Biochemist: The target is a sigma factor-like helix-turn-helix DNA-binding protein from Streptomyces.

Target sequence: MPGNTPGEALRELKEQQRTVIRLMYYLECSVAQAAEHLGIPPGTVKSRAFYAVRALRKALEKQDVLGE

Starting minibinder: MDKETFDEIVDELIDILSDSGYSEKEIREAAALAVEKFKKEGLPPTAKGARKLKRRVGIRFLKKQLGKRRAKLFYLILIAIPILINIHLSD

Predicted complex (target, then binder):
Amino acid sequence: MPGNTPGEALRELKEQQRTVIRLMYYLECSVAQAAEHLGIPPGTVKSRAFYAVRALRKALEKQDVLGE
Amino acid sequence: MDKETFDEIVDELIDILSDSGYSEKEIREAAALAVEKFKKEGLPPTAKGARKLKRRVGIRFLKKQLGKRRAKLFYLILIAIPILINIHLSD
């Protein structure tokens, strides 16, 4: 389905967090590649990715990810 | 994945889930299950491998076997592991 659970939860994230998830999870960029793409330091990518996963967890908890 | 890396990933998952109400034991068990399923399916713990594994593991079947609460945990961990490994390997 085009609107699967992770895609819907991503809409609840901040733009910067959503972008990092797309780069690292869907496009499979390394930290270095994502840093180059975004024009930010690799350390910032790491911290942003960590908090993006945390935010995604919170968004998934609010949604019916199990498809009832 | 070696034992040391697994333990480090679990510690990060515990941090990510610190306010979720899942116990450390539950988080470790779900992470271990995810790693086991990657191995059983012959899939690497990369984002692509996780997406393939998600398609093969029916979420409704998983809910039936583990209950809704633990199935949700497993699903989140399946998304989180490749990202955390990617971060870990960047060192």
């Amino acid at each position: 389905m085009p609107g699967n659970t992770p895609g819907e939860a991503l809409r609840e994230l901040k733009e910067q967090q959503r972008t990092v998830i797309r780069l690292m999870y869907y496009l499979e960029c390394s930290v270095a590649q994502a840093a180059e793409h975004l024009g930010i330091p690799p350390g910032t990518v790491k911290s942003r990715a960590f908090y993006a996963v945390r935010a995604l967890r919170k968004a998934l908890e609010k949604q019916d990810v199990l498809g009832e | 994945m070696d034992k040391e890396t697994f333990d480090e990933i679990v510690d990060e998952l515990i941090d990510i889930l610190s306010d979720s109400g899942y116990s450390e034991k539950e988080i470790r068990e779900a992470a271990a299950l995810a790693v086991e399923k990657f191995k059983k399916e012959g899939l690497p713990p990369t984002a692509k491998g996780a997406r393939k594994l998600k398609r093969r593991v029916g979420i409704r079947f998983l809910k039936k076997q583990l209950g809704k609460r633990r199935a949700k945990l497993f699903y989140l961990i399946l998304i989180a592991i490749p990202i955390l490994i990617n971060i870990h390997l960047s060192d």

Structural biologist: All structures and effects of sequence changes here are computed predictions, not measurements.

Biochemist: What does the first step do, with binder substitutions p.Lys25Glu, p.Ala50Ile and p.Tyr75Leu?

Structural biologist: It is predicted to impair binding. Ile50 meets target Tyr25 and Leu75 meets target Leu66, while position 25 stays outside the interface. However, binder Lys48 and Arg51 lose hydrogen bonds, which may outweigh the added packing. The starting design remains the current lead.

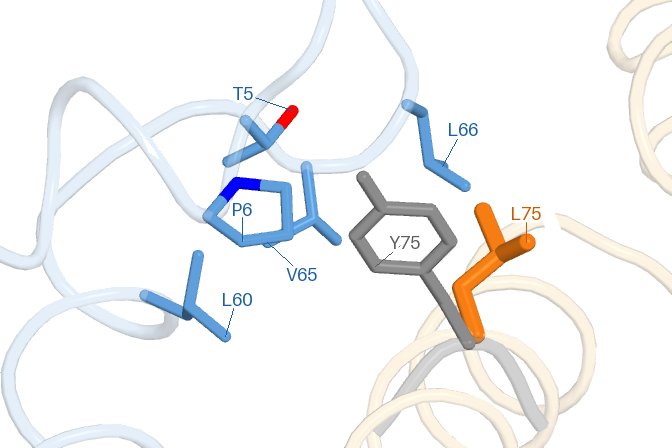
Binder p.Tyr75Leu near target Val65 and Leu66, with the old side chain gray, the new orange and target residues blue. The close-ups each come from a single predicted structure, whose polar contacts are dashed; the text counts only contacts that most of the models share.

Biochemist: What about p.Ala50Phe, p.Arg51Val and p.Asn86Asp?

Structural biologist: The modelled interaction gets much weaker. Short, uncharged valine cannot reproduce Arg51's salt bridge to target Glu28, and packing against target Tyr25 and Tyr26 disappears. Asp86, lacking asparagine's amide donor, loses the hydrogen bond to the target's Cys29 backbone.

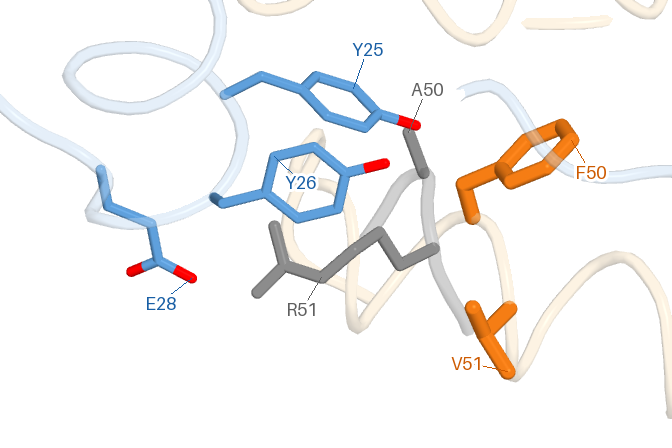
Binder p.Arg51Val and p.Ala50Phe with target Tyr25, Tyr26 and Glu28.

Biochemist: And p.Asp15Glu, p.Asn86Ile and p.Ile87Phe?

Structural biologist: The calculation disfavors them. Phe87 additionally reaches target Met24 and Val31, but nonpolar Ile86 gives up the bond to target Cys29. Hydrogen bonds from around the binder's first helix to target Arg54 and Arg57 also go.

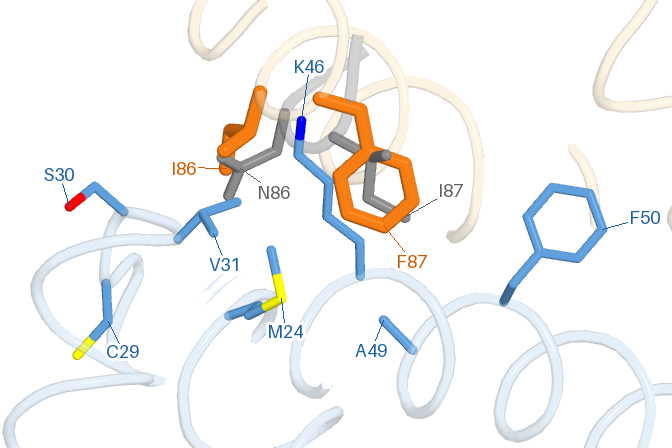
Binder p.Ile87Phe and p.Asn86Ile with target Met24, Cys29, Val31 and Lys46.

Biochemist: How do p.Lys48Leu, p.Arg51Tyr and p.Leu84Ala fare?

Structural biologist: They are predicted to impair binding severely. The binder's third helix loses the positive side chains that met target Glu28, and Tyr51 lies against target Pro2 and Gly3 instead. Ala84 loses leucine's glancing contact with target Phe50.

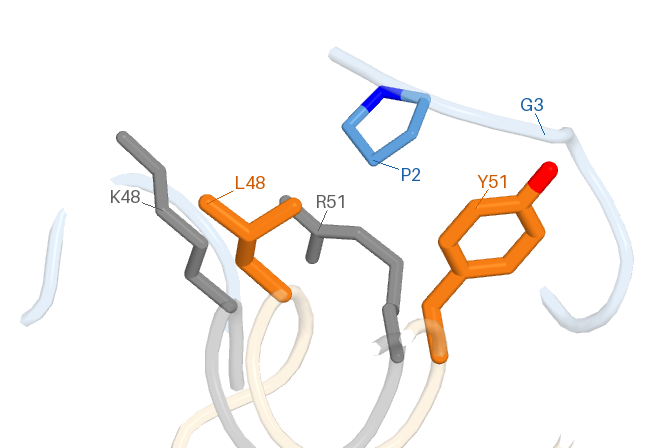
Binder p.Arg51Tyr and p.Lys48Leu near target Pro2 and Gly3, the old binder overlaid on the new pose.

Biochemist: What follows from p.Ile59Gln, p.Lys63Glu and p.Ile83Thr?

Structural biologist: A much weaker modelled interaction. Binder positions 59 and 63 release target Leu66, and the smaller, polar Thr83 no longer rests against target Val53. Those hydrophobic spots probably need nonpolar cover, though the individual effects cannot be separated.

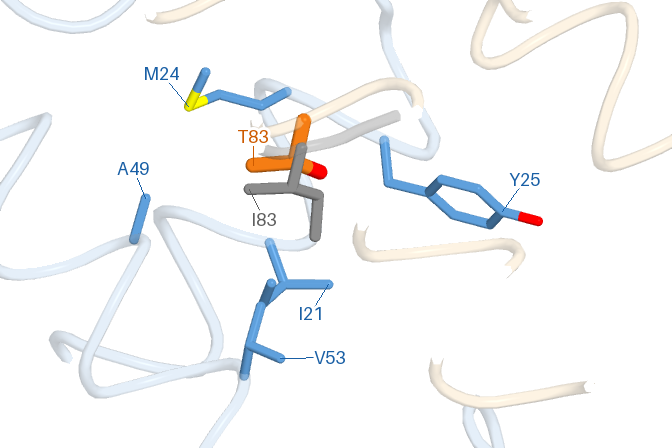
Binder p.Ile83Thr with target Met24, Ala49 and Val53.

Biochemist: How about p.Leu17Met, p.Ser20Glu and p.Ala50Leu?

Structural biologist: This step is disfavored by the calculation. Met17 keeps leucine's contact with target Arg57. Glu20 adds a salt bridge to that arginine but approaches target Glu61, which may repel it. Binder Lys48 and Arg51 again lose hydrogen bonds.

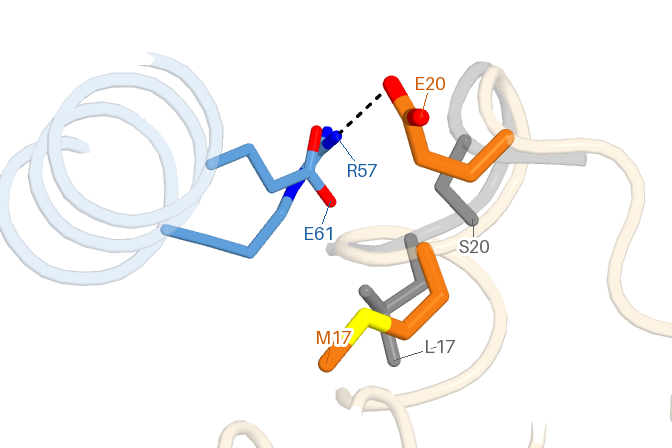
Binder p.Ser20Glu and p.Leu17Met with target Arg57 and Glu61.

Biochemist: And p.Lys37Ile, p.Tyr75Leu and p.Ala80Lys?

Structural biologist: Predicted binding is far weaker, and the binder's placement is too uncertain to read contacts. Ala80 lies beside target Val53, so lysine might bury a charge there, but that is conjecture.

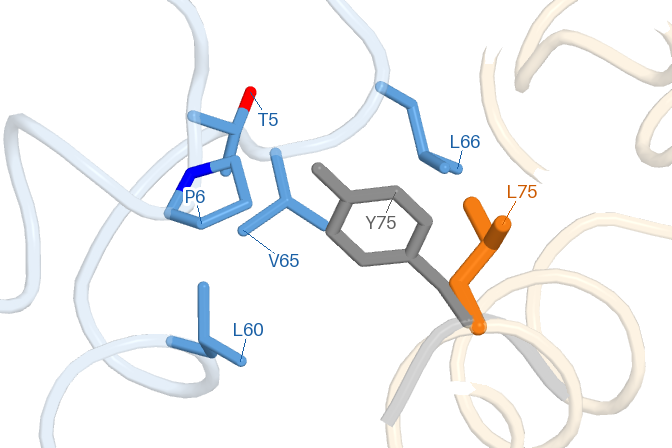
Binder p.Tyr75Leu near target Val65 and Leu66, the variant overlaid on the earlier pose.

Biochemist: What does p.Leu76Ile do alone?

Structural biologist: It is predicted to improve binding and gives us a new current lead. Isoleucine, in the fifth helix, touches target Arg57 and Leu60 just as leucine does. Binder Lys72 gains a hydrogen bond to the target's Glu61 backbone, while binder Ser20 leaves Arg57. The different branching may seat the helix better.

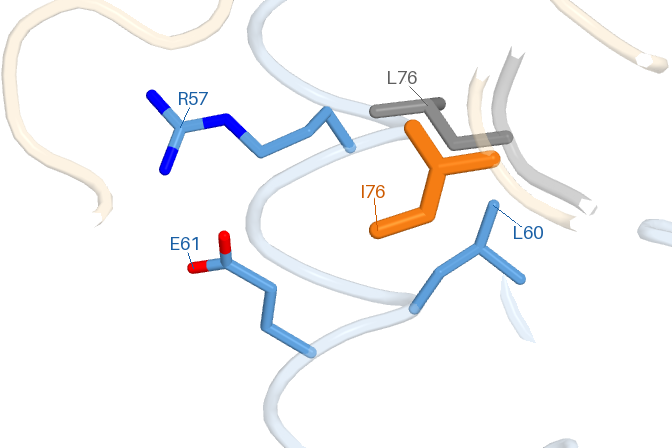
Binder p.Leu76Ile with target Arg57, Leu60 and Glu61.

Biochemist: On that background, what about p.Ile16Thr, p.Leu17Phe and p.Ala80Leu?

Structural biologist: The modelled interaction gets stronger, and all three are carried forward. Where Ala80 only grazes target Val53, Leu80 nestles against Val53, Leu56 and Arg57. Thr16 loses target Phe50 but retains the backbone bond to Arg57, which Phe17 also touches. Better filling by leucine is a plausible cause, though it is not isolated.

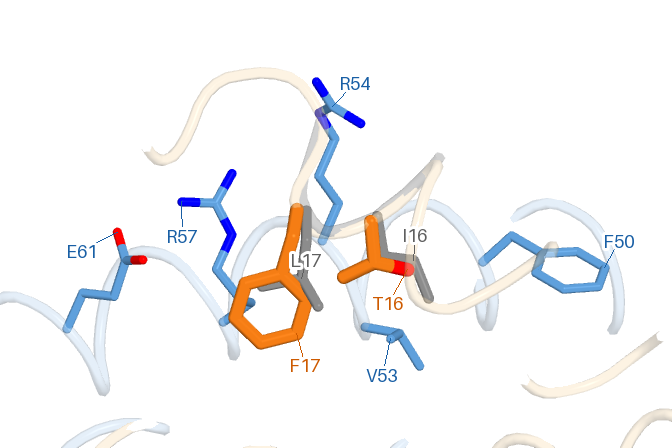
Binder p.Ile16Thr and p.Leu17Phe with target Phe50, Val53 and Arg57.

Biochemist: What happens with p.Lys52Glu, p.Tyr75Leu and p.Ile85Leu?

Structural biologist: The calculation favors them, so they join the current lead. Leu75 keeps tyrosine's contact with target Val65 and adds Leu66; binder Ser90 gains a hydrogen bond to the target's Val31 backbone. Positions 52 and 85 remain off the interface. Leu75 also appears in two disfavored combinations, so its companions or background evidently matter.

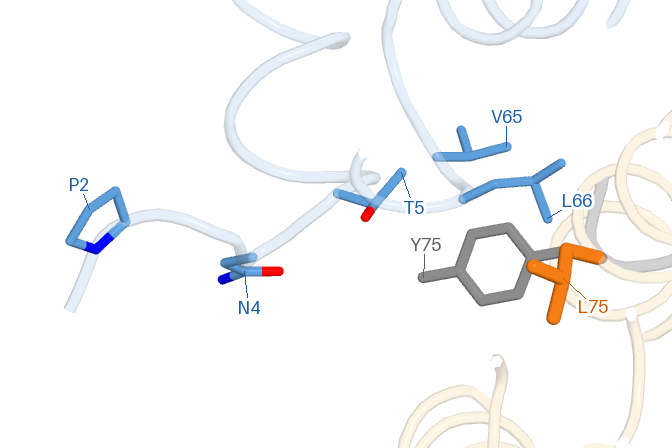
Binder p.Tyr75Leu with target Thr5, Val65 and Leu66.

Biochemist: And p.Arg51Lys, p.Ile76Phe and p.Ile87Leu?

Structural biologist: Predicted binding is about the same, so they are not kept. Phe76 trades target Arg57 for Val65, and Leu87 trades target Lys46 for Met24, perhaps even exchanges. Binder Arg51 already lacks a lasting contact in the current lead.

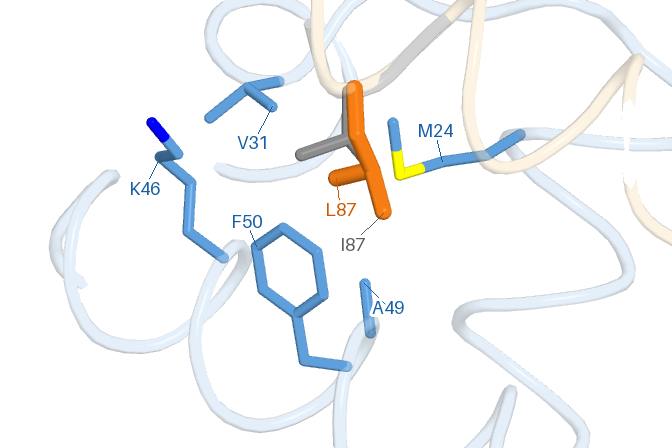
Binder p.Ile87Leu with target Met24, Lys46, Ala49 and Phe50.

Biochemist: What about p.Ala50Ser by itself?

Structural biologist: It is predicted to impair binding. Alanine brushes target Tyr25, whereas serine hydrogen-bonds to target Thr5, and further bonds appear elsewhere. These gains do not explain the result.

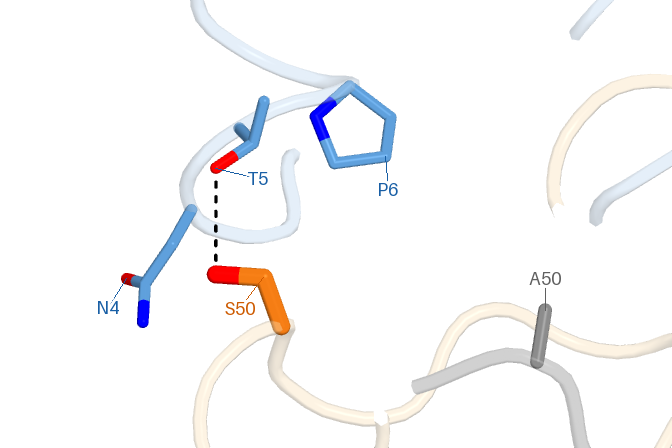
Binder p.Ala50Ser near target Asn4, Thr5 and Pro6, the old binder overlaid on the new pose.

Biochemist: How do p.Asp15Gly, p.Thr16Tyr and p.Asn86Ser compare?

Structural biologist: The modelled interaction weakens. Tyr16 reaches target Phe50, but glycine removes Asp15's salt bridge to target Arg54. Ser86 seems too short to keep asparagine's hydrogen bonds to the target backbone at Met24 and Cys29.

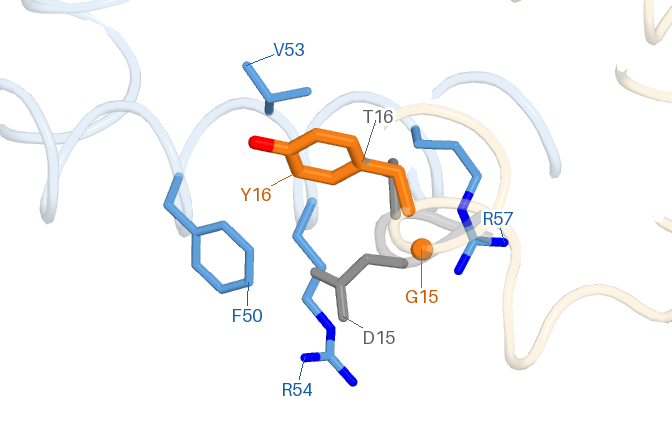
Binder p.Thr16Tyr and p.Asp15Gly with target Phe50, Val53, Arg54 and Arg57.

Biochemist: And p.Arg51Lys alone?

Structural biologist: The calculation is essentially indifferent, and the current lead stands. The charge is conserved, arginine has no persistent contact to lose, and lysine merely skims target Gly3.

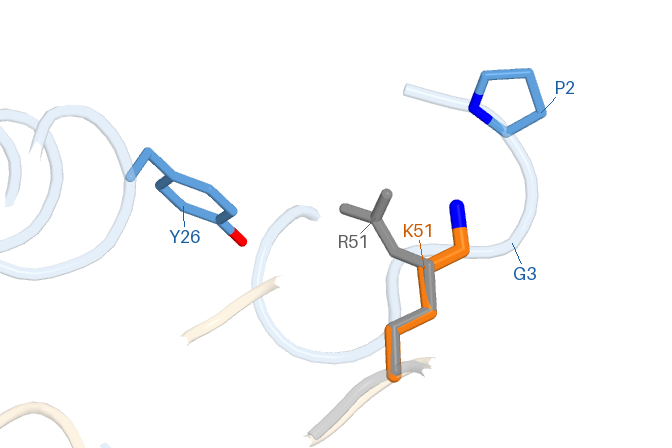
Binder p.Arg51Lys with target Pro2, Gly3 and Tyr26.

Biochemist: What do p.Glu12Trp, p.Ile59Tyr and p.Lys72Tyr do?

Structural biologist: They weaken predicted binding. Trp12 meets target Phe50 as glutamate does, and Tyr59 adds target Glu68. However, binder positions 63 and 72 lose contact with target Leu66, suggesting the rings fit that region less well.

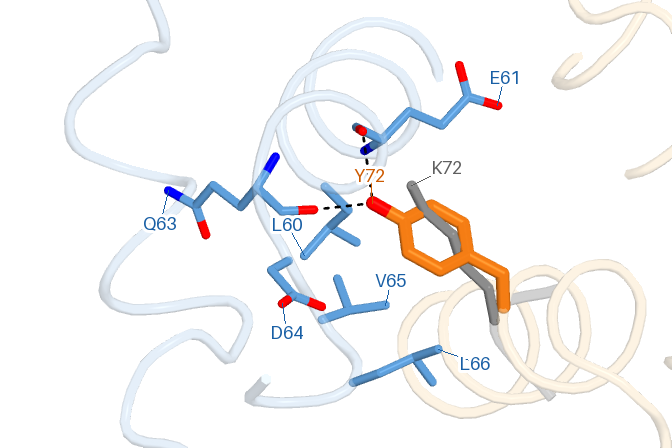
Binder p.Lys72Tyr with target Glu61, Val65 and Leu66.

Biochemist: How about p.Phe17Trp, p.Lys54Thr and p.Ser90Met?

Structural biologist: They are strongly disfavored by the calculation, although Trp17 adds a hydrogen bond to target Glu61. Met90, without serine's hydroxyl, loses the bond to target Val31 and lies against neighboring Ser30, a possible cause. Thr54 loses only a faint contact with target Thr5.

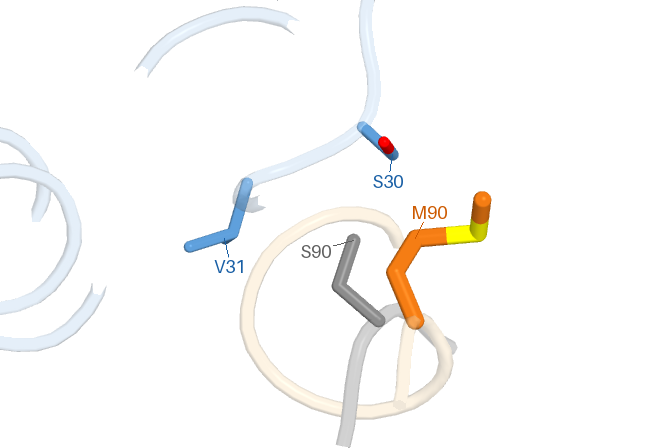
Binder p.Ser90Met with target Ser30 and Val31.

Biochemist: And p.Gln65Ala?

Structural biologist: The modelled interaction is practically unchanged, so glutamine stays. Neither side chain engages the target from this spot on the fourth helix.

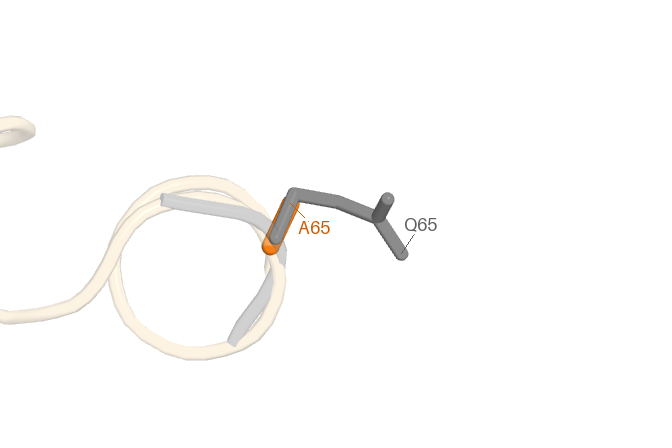
Binder p.Gln65Ala, with no target residue near enough to draw.

Biochemist: What about p.Thr16Gln, p.Phe17Gln and p.Ile87Lys?

Structural biologist: They are predicted to impair binding greatly. Gln16's backbone bond shifts from target Arg57 to Arg54, and Gln17 largely loses phenylalanine's packing against Arg57. Lys87 leaves target Lys46 and Phe50, perhaps because its charge suits neither. Binder Asp15 also loses its salt bridge.

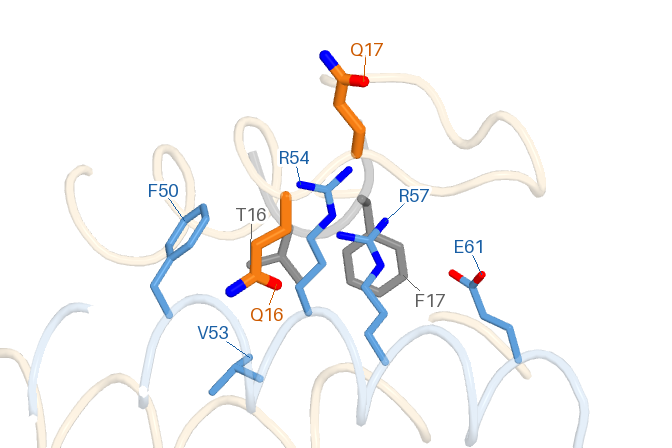
Binder p.Thr16Gln and p.Phe17Gln with target Phe50, Arg54 and Arg57.

Biochemist: Which design comes out best overall?

Structural biologist: The one carrying p.Ile16Thr, p.Leu17Phe, p.Lys52Glu, p.Tyr75Leu, p.Leu76Ile, p.Ala80Leu and p.Ile85Leu. Its interface is confidently modelled, and its predicted binding is far better than the starting design's.

Final sequence: MDKETFDEIVDELIDTFSDSGYSEKEIREAAALAVEKFKKEGLPPTAKGARELKRRVGIRFLKKQLGKRRAKLFLIILILIPILLNIHLSD

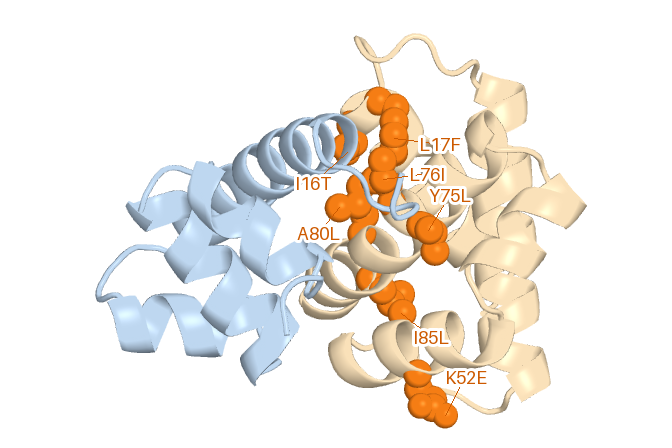
The final complex, target pale blue and binder pale orange, with substituted side chains as orange spheres.

Biochemist: So what does this target want from a binder?

Structural biologist: The predictions favor an aliphatic face on the fifth helix. Binder Leu75, Ile76, Ile79, Leu80, Ile83, Leu84 and Ile87 cover a target surface that includes Tyr25, Phe50, Val53, Leu56, Leu60 and Val65, while binder Ile59, Lys63 and Lys72 help enclose target Leu66.

Around that face, they favor matched polar groups: acidic Asp15 and Asp19 against the target's Arg54, Arg57 and Lys58 cluster, Asp91 against target Lys46, and Asn86 and Ser90 hydrogen-bonding to the target backbone. Binder Thr16 and Phe17 add packing against target Arg57.

Judging mostly from combined substitutions, they argue against polar or charged residues at binder positions 80, 83 and 87, and against replacing Asn86 or Ser90. Nor do they reliably reward extra bulk or hydrogen bonds: every variant replacing binder Ala50 is disfavored, even with serine alone.